# Reading an antibody interface on an Hpt domain

A lysine sits amid the helical patch where this antibody is modelled to bind, offering a greasy stalk and a positively charged tip, with leucines and small polar residues nearby. The target is an Hpt domain-containing protein from a Pseudobdellovibrionaceae bacterium. Every structure and outcome here is computed, with no affinity measurement behind it.

Target sequence: MSGIDIPEEMKAKYIERRKQDYVACLDALNKNDFETFLRIGHQLKGNAASFGYDDLGLIAAELENAARAQNLSQIKSLLSKFENFLKNK

Starting antibody Fv: VH: QVQLQQSGAELMKPGASVKISCKATGYTSTVYFAEWVKQRPGHGLEWIGEILTFTGVTHYNEKFKGKATFTADKSSNTAYMQLSSLTSEDSAVYYCARLIDDDDDSQYYWGQGTSVTVSS VL: DIKMTQSPSSMYASLGERVTITCKASQDIQESLNWFQQKPGKSPKTLIYRTSNLADGVPSRFSGSGSGQDYSLTISSLEYEDMGIYYCLQDFQYPLTFGSGTKLEIK

Co-folded model of the target and the binder:
Amino acid sequence: MSGIDIPEEMKAKYIERRKQDYVACLDALNKNDFETFLRIGHQLKGNAASFGYDDLGLIAAELENAARAQNLSQIKSLLSKFENFLKNK
Amino acid sequence: QVQLQQSGAELMKPGASVKISCKATGYTSTVYFAEWVKQRPGHGLEWIGEILTFTGVTHYNEKFKGKATFTADKSSNTAYMQLSSLTSEDSAVYYCARLIDDDDDSQYYWGQGTSVTVSS
Amino acid sequence: DIKMTQSPSSMYASLGERVTITCKASQDIQESLNWFQQKPGKSPKTLIYRTSNLADGVPSRFSGSGSGQDYSLTISSLEYEDMGIYYCLQDFQYPLTFGSGTKLEIK
Repeated sequence: MSGIDIPEEMKAKYIERRKQDYVACLDALNKNDFETFLRIGHQLKGNAASFGYDDLGLIAAELENAARAQNLSQIKSLLSKFENFLKNK
Repeated sequence: QVQLQQSGAELMKPGASVKISCKATGYTSTVYFAEWVKQRPGHGLEWIGEILTFTGVTHYNEKFKGKATFTADKSSNTAYMQLSSLTSEDSAVYYCARLIDDDDDSQYYWGQGTSVTVSS
Repeated sequence: DIKMTQSPSSMYASLGERVTITCKASQDIQESLNWFQQKPGKSPKTLIYRTSNLADGVPSRFSGSGSGQDYSLTISSLEYEDMGIYYCLQDFQYPLTFGSGTKLEIK
């Protein structure tokens, strides 16, 4: 399924929700909350491609793996990539 | 060309508070993890804690809770550490460091250090 | 807290010698290990990140290796400018913890 078939308004709403997910990830760092990283990574791995965001899907898959490993340095790196993804949307 | 500029040396009296700044330039990411590190003469490096400058979220080494307080001003890309109730044990060089993830590079960049001397 | 046991605490070596410094973590840190060099009167400088990646501008005579709990920094051929104190840091989990340092002197 191509993300190009999605109306621009729906893509914009999708991105706004991802900005909220990013903020939730930053809060999860404060709480050492690896479950939040796991949940968000899993969800975005499953839906990003449908909106045409294969790059976000890759970031999300890596975030899920880093959360399972409880690897702080990998999570910090992936949050930087997530932020870079969002700032151009 | 990431550069961290810290505020200058401080001569303080016991019981006072001091605030050290760390301004970053030369990179475009808005997500900054500012680490604070203590080094006493003849001692190694000791992690005090960190702040995520974008949100103000903090993590403290338990040893420094109540001693150190982190804040940040993301508009000026500056992190701050305040040390309270100073004693001679707080005399040290304090470093800020930032973990910066670039596509080809993921490393800590270090400030030049801020010397704090506490004497009566 | 993850304890980082760094050895040796100090050493003397000759120009051109191969030097190896080790850090052992009290648990698996999944290669989340960094190496820093601190020359006298200077701030630390990153040499190696994520176990084996050379930081920008660091000479190729420096290398890092390891996995699990056991990590090492190697200088293939020692030069005068390599004198200083070397530290490892794990950033796998909070609190971040440094090794105690290795003072490297040239005889």

The prefixes H: and L: mark the antibody's heavy and light chains, each numbered sequentially, and unprefixed residues belong to the target.

The lysine is Lys76. In the starting model it forms salt bridges with H:Glu35 and H:Glu50, while H:Phe33, H:Leu99 and L:Tyr94 lie against it. CDR-H2 covers Leu26 and Asn30, and the light chain meets the stretch from Ala69 to Ser73. The starting design is the first running best.

## H:Glu50Lys and L:Phe92Tyr

This design ranks far worse than the start. No reliable pose emerges, so only the old contacts can guide us. H:Glu50 in CDR-H2 pairs with Lys76, and a lysine there would replace attraction with repulsion. That seems a likelier cause than the hydroxyl added at L:92 in CDR-L3, beside Gln70 and Asn71, though the two are not separated.

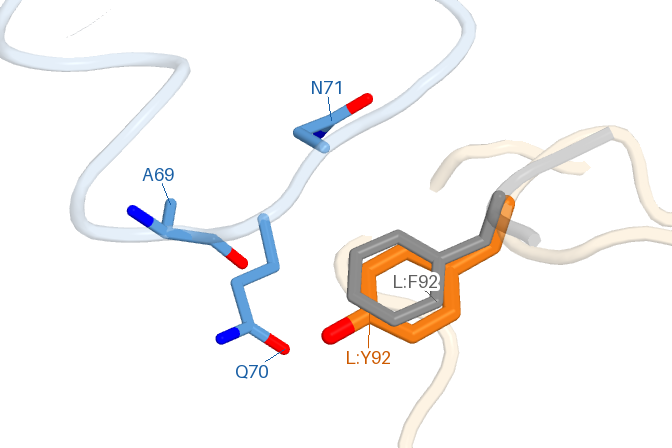
L:Phe92Tyr is laid onto the earlier pose near Ala69, Gln70 and Asn71, with the old side chain gray, the new one orange and the target blue. These views use one predicted model apiece and draw its polar contacts as dashes; the text goes by what most predictions agree on, which may be fewer bonds.

## H:Ser29Phe and H:Asp101Asn

Computed binding goes down, and the placement is uncertain. H:Asp101 in CDR-H3 hydrogen-bonds to Ser77, which asparagine could also do in principle. H:Ser29 in CDR-H1 only grazes Glu83, and a bulky ring might disturb its loop. Either mutation could be responsible.

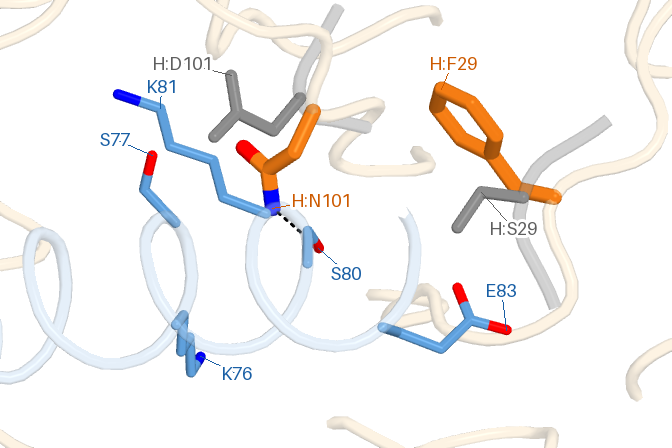
H:Asp101Asn and H:Ser29Phe are shown with Lys76, Ser77, Ser80, Lys81 and Glu83.

## L:Phe92Met

Predicted affinity is essentially unchanged, and the start remains the running best. Methionine gives up the ring's contact with Gln70 but still rests against Asn71 and keeps the backbone-to-backbone hydrogen bond with Leu72. An aromatic ring appears unnecessary here.

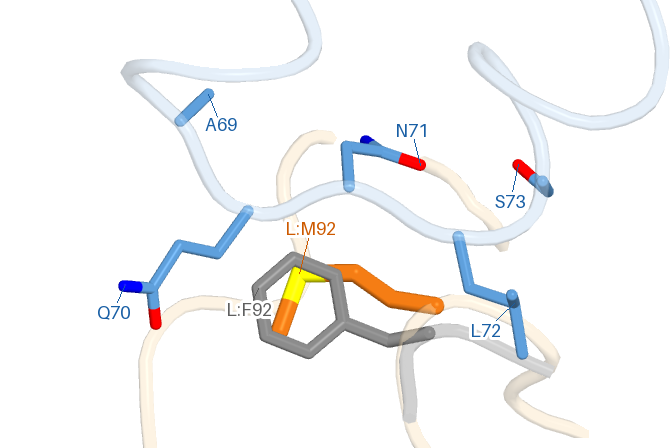
L:Phe92Met is shown beside the target stretch from Ala69 to Ser73.

## H:Asp103Gly and L:Phe92Val

The pair ranks far better and becomes the running best. Like methionine, valine retains the Asn71 contact and the backbone bond to Leu72. In CDR-H3, an aspartate without a lasting partner becomes a glycine that brushes Lys81.

The surrounding contacts shift too. H:Asp101 gains packing and a backbone hydrogen bond with Ser80, and L:Gln30 settles against Asn71. Meanwhile H:Glu35 loses its salt bridge, and L:Ser32 and L:Asp91 lose their hydrogen bonds to Ser73. Glycine may let the acidic loop sit more comfortably, but valine's share of the gain is unknown.

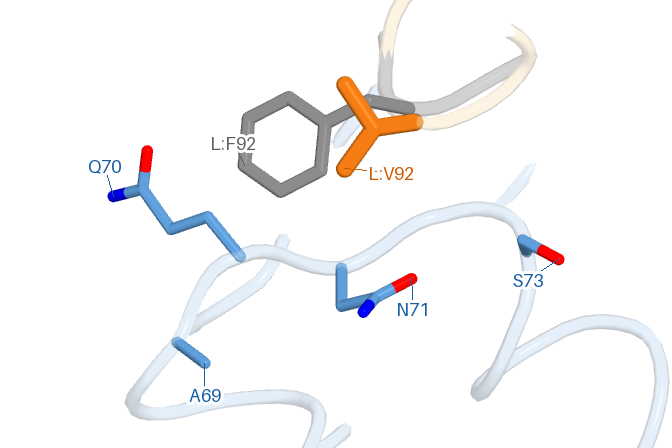
L:Phe92Val is shown with Ala69, Gln70, Asn71 and Ser73.

## H:Glu50Asp and L:Val92Gln

Predicted affinity decreases sharply, with no dependable pose. Aspartate keeps the negative charge but is one carbon shorter, so it may fail to reach Lys76. Glutamine also puts a longer, polar side chain where valine meets Asn71, which could contribute.

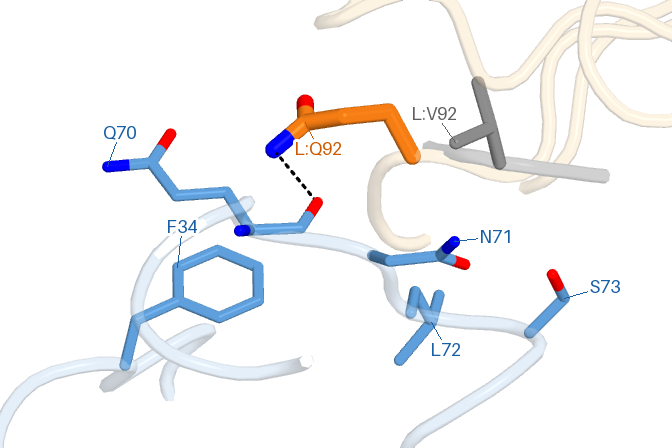
L:Val92Gln is shown with Phe34 and the stretch from Gln70 to Ser73.

## H:Gly103Asp and L:Asp91Glu

Computed binding goes down steeply. L:Glu91 in CDR-L3 sits closer against Ser73 and recovers the backbone hydrogen bond, and L:Ser32 bonds to Ser73 again. The restored H:Asp103 still finds no partner. These added contacts do not explain the loss. The result fits a preference for glycine at H:103, although the longer glutamate may carry its own cost.

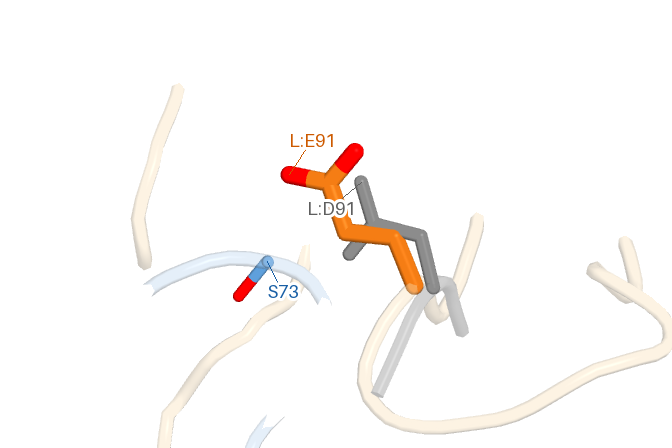
L:Asp91Glu is shown next to Ser73.

## H:Ser29Leu, H:Thr58Ile, H:Leu99Pro and H:Gly103Asp

This combination ranks far worse and cannot be placed with confidence. The original residues make only glancing contacts, with Lys87, Asn30, Lys76 and Lys81 respectively, so loop shape may matter more than lost packing. Proline constrains the base of CDR-H3 just as the flexible glycine is removed, but no single cause can be picked out.

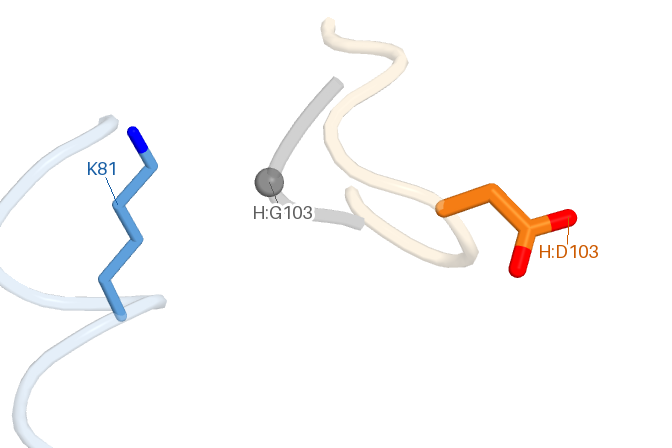
H:Gly103Asp is laid onto the earlier pose near Lys81.

## H:Thr30Asn and H:Glu50Trp

Predicted affinity decreases greatly, and the pose is unresolved. H:Thr30 in CDR-H1 only skims Glu83 and Lys87, whereas tryptophan at H:50 removes the Lys76 salt bridge and adds considerable bulk. Reversing, shortening and now removing this charge have all accompanied large losses. That suggests glutamate is needed, though each design carries another mutation.

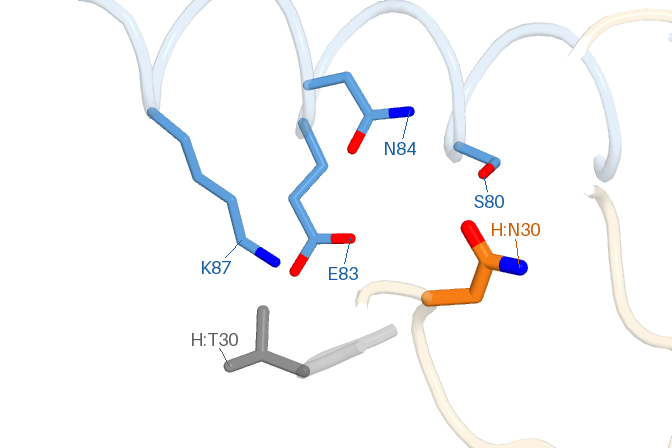
H:Thr30Asn is laid onto the earlier pose with Ser80, Glu83, Asn84 and Lys87.

## H:Ser29Thr, H:Thr30Asn, H:Phe33Ile and L:Tyr94Leu

The design ranks far worse, again without a trustworthy pose. H:Phe33 in CDR-H1 lies across Leu29 and Lys76, and L:Tyr94 in CDR-L3 covers Leu72. Smaller aliphatic side chains plausibly leave gaps where these flat rings fit. The changes at the peripheral H:29 and H:30 cannot be excluded as causes.

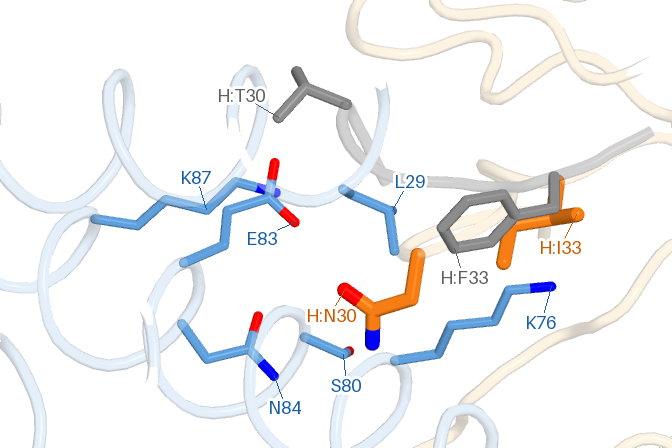
H:Thr30Asn and H:Phe33Ile are laid onto the earlier pose with Leu29, Lys76, Ser80, Glu83, Asn84 and Lys87.

## L:Arg50Ser and L:Val92Lys

Computed binding goes down by a large margin. Serine in CDR-L2 loses arginine's slight contact with Ser77, while lysine keeps valine's contacts with Asn71 and Leu72. H:Asp101 no longer nestles against Ser77, nor L:Gln30 against Asn71.

The H:Glu35 salt bridge returns, as do the bonds from L:Ser32 and L:Asp91 to Ser73, so restoring those starting contacts is not enough. A charge at L:92 or the missing arginine may be costly, but the contacts do not settle which.

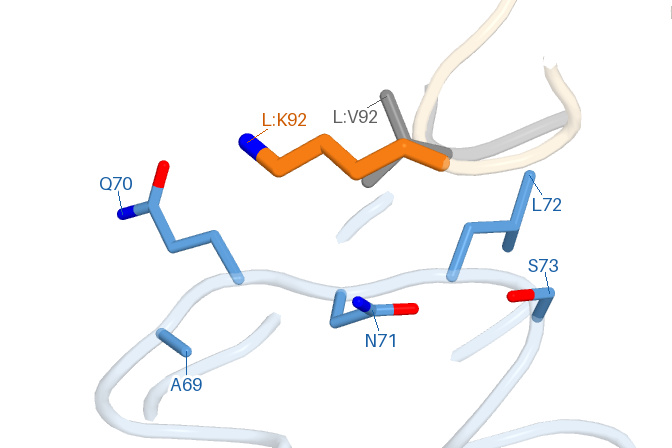
L:Val92Lys is shown beside the stretch from Ala69 to Ser73.

## H:Asp101Ile and L:Ser32Ala

Predicted affinity increases, making this the running best. Isoleucine gives up the hydrogen bond to Ser77 but lies against Lys76 as well as Ser77 and Ser80. It may cover the lysine's stalk while avoiding the cost of burying a carboxylate. In CDR-L1, alanine replaces a serine that only brushed Asn71 and Ser73, so little contact is lost. The isoleucine offers the clearer explanation, but is not tested alone.

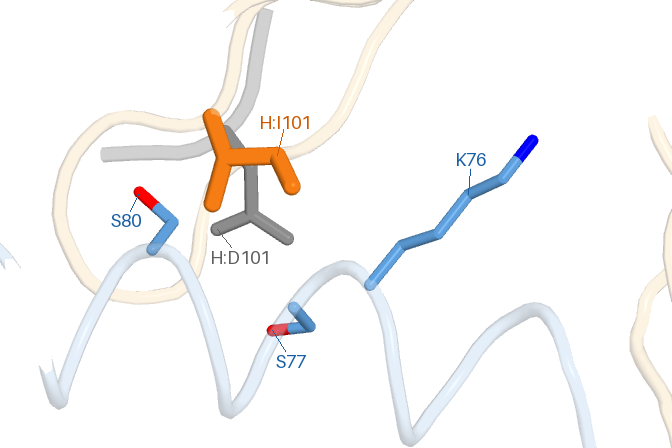
H:Asp101Ile is shown with Lys76, Ser77 and Ser80.

## H:Val57Ile

Computed binding holds about level, and the mutation is not kept. Both side chains rest on Asn30 from CDR-H2, while nearby H:Leu52 loses its contact with Leu26. The extra carbon seems to bring no net benefit.

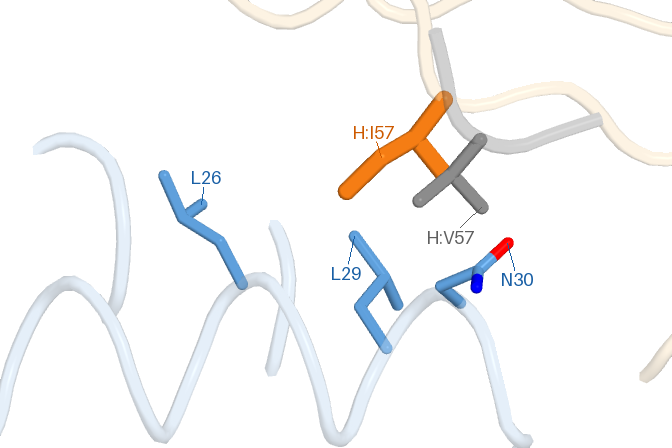
H:Val57Ile is shown with Leu26, Leu29 and Asn30.

## H:Ser106Tyr

This design ranks better and takes over as the running best. Serine in CDR-H3 makes no sustained contact, whereas tyrosine reaches Ser73. New hydrogen bonds also join H:Asp102 to Asn84, the H:Gly103 backbone to Ser80, and L:Arg50 to Ser73. Here the gain belongs to one mutation, and the ring probably both fills space and steadies its neighbours.

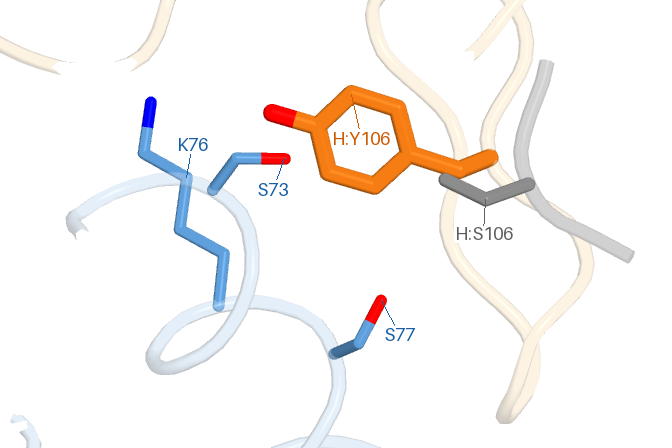
H:Ser106Tyr is shown with Ser73, Lys76 and Ser77.

## H:Val31Lys and H:Tyr106Ser

Predicted affinity decreases. Valine in CDR-H1 lightly touches Tyr22, Ser80 and Glu83. Lysine forms a salt bridge with Glu83 and a hydrogen bond with Asn84, but also approaches the like charge of Lys87. Removing the tyrosine loses its Ser73 packing and the supporting bonds from H:Asp102, H:Gly103 and L:Arg50. That reversal could account for the drop, and the new salt bridge does not make up for it.

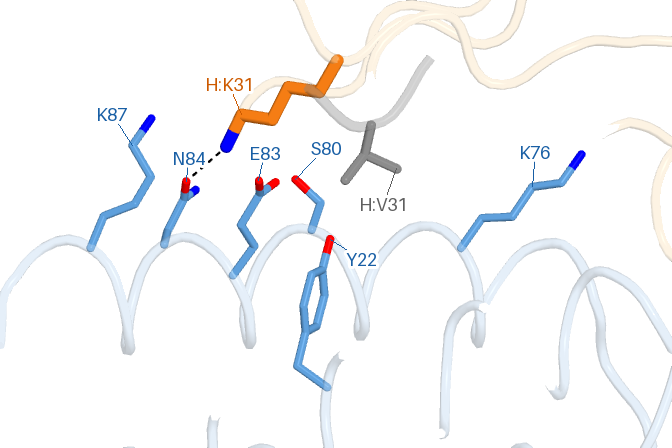
H:Val31Lys is shown with Tyr22, Lys76, Ser80, Glu83, Asn84 and Lys87.

## H:Ser29Arg, H:Phe33His, H:Asp102Glu and H:Tyr106Lys

Computed binding goes down heavily, leaving no convincing pose. Histidine offers Leu29 and Lys76 a smaller, more polar ring, and lysine replaces the tyrosine at Ser73. Glutamate lengthens the side chain that bonds to Asn84, while arginine adds bulk near Glu83. The loss of both hydrophobic rings is a reasonable suspect, but unproven.

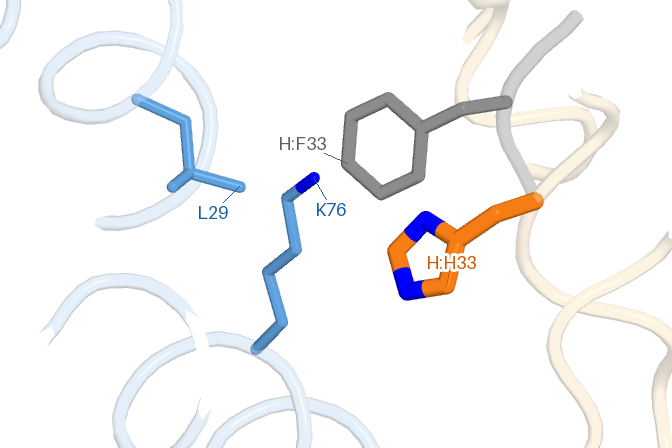
H:Phe33His is shown with Leu29 and Lys76.

## H:Ala34Thr, H:Thr55Ala, H:Asp105Tyr and L:Gln93Ser

This set ranks better and becomes the running best. Neither H:34 nor H:105 holds a contact with the target, before or after. H:55 still just reaches Leu26, and L:93 just reaches Leu72. Elsewhere, H:Tyr106 gains a hydrogen bond to Ser73 and the H:Gly103 backbone loses one to Ser77. The mutated residues' own contacts do not explain the gain, which may come indirectly from loop shape or a less acidic CDR-H3.

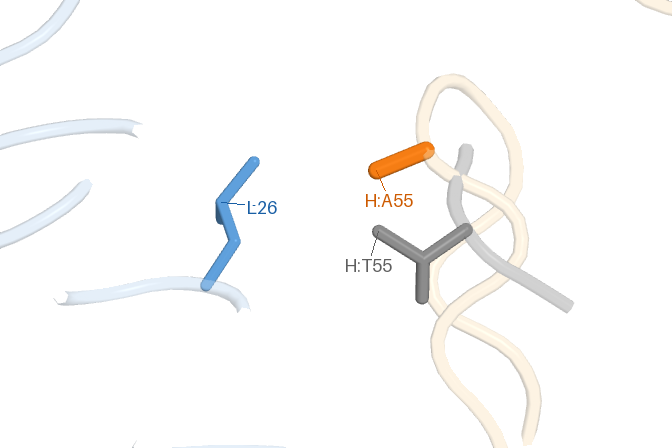
H:Thr55Ala is shown beside Leu26.

## The resulting antibody

The overall best ranks far better than the start and has a confidently predicted interface. Its heavy chain carries H:Ala34Thr, H:Thr55Ala, H:Asp101Ile, H:Asp103Gly, H:Asp105Tyr and H:Ser106Tyr. Its light chain carries L:Ser32Ala, L:Phe92Val and L:Gln93Ser.

Final sequence: VH: QVQLQQSGAELMKPGASVKISCKATGYTSTVYFTEWVKQRPGHGLEWIGEILTFAGVTHYNEKFKGKATFTADKSSNTAYMQLSSLTSEDSAVYYCARLIIDGDYYQYYWGQGTSVTVSS VL: DIKMTQSPSSMYASLGERVTITCKASQDIQEALNWFQQKPGKSPKTLIYRTSNLADGVPSRFSGSGSGQDYSLTISSLEYEDMGIYYCLQDVSYPLTFGSGTKLEIK

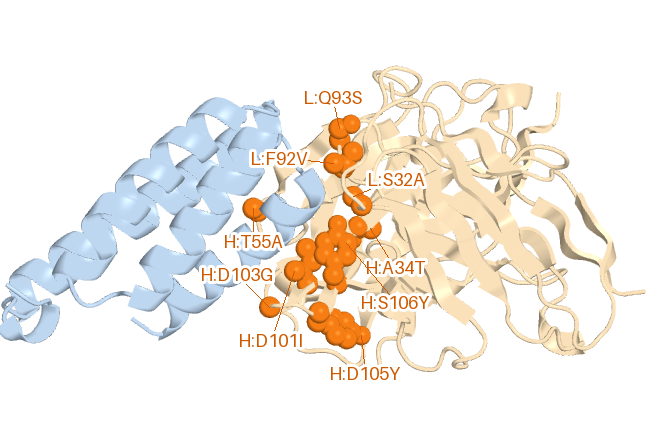
The whole final complex is shown with the target pale blue, the binder pale orange and the side chains that differ from the start as orange spheres.

## What this target wants

The predictions favor meeting both parts of Lys76: a full-length glutamate at H:50 for its charge, and hydrophobic H:Phe33 and H:Ile101 alongside it. Beside this centre, H:Val57 covers Leu26, Leu29 and Asn30, and H:His59 hydrogen-bonds to the target backbone.

Around Asn71, Leu72 and Ser73, the models favor a compact nonpolar residue at L:92 that keeps its backbone bond, tyrosines at L:94 and H:106, and hydrogen bonds from L:Gln30 and L:Arg50. H:Tyr106 has the cleanest support, since it is tested alone. In CDR-H3, glycine is preferred at H:103, while the remaining aspartates have partners: H:Asp102 with Asn84 and H:Asp104 with Lys81.

The predictions argue against altering H:Glu50, replacing the contacting rings at H:33, H:106 and L:94, or returning an unpaired acid to H:103, though most of that evidence comes from combined mutations. They also caution against chasing an extra salt bridge or hydrogen bond at the expense of the surrounding fit.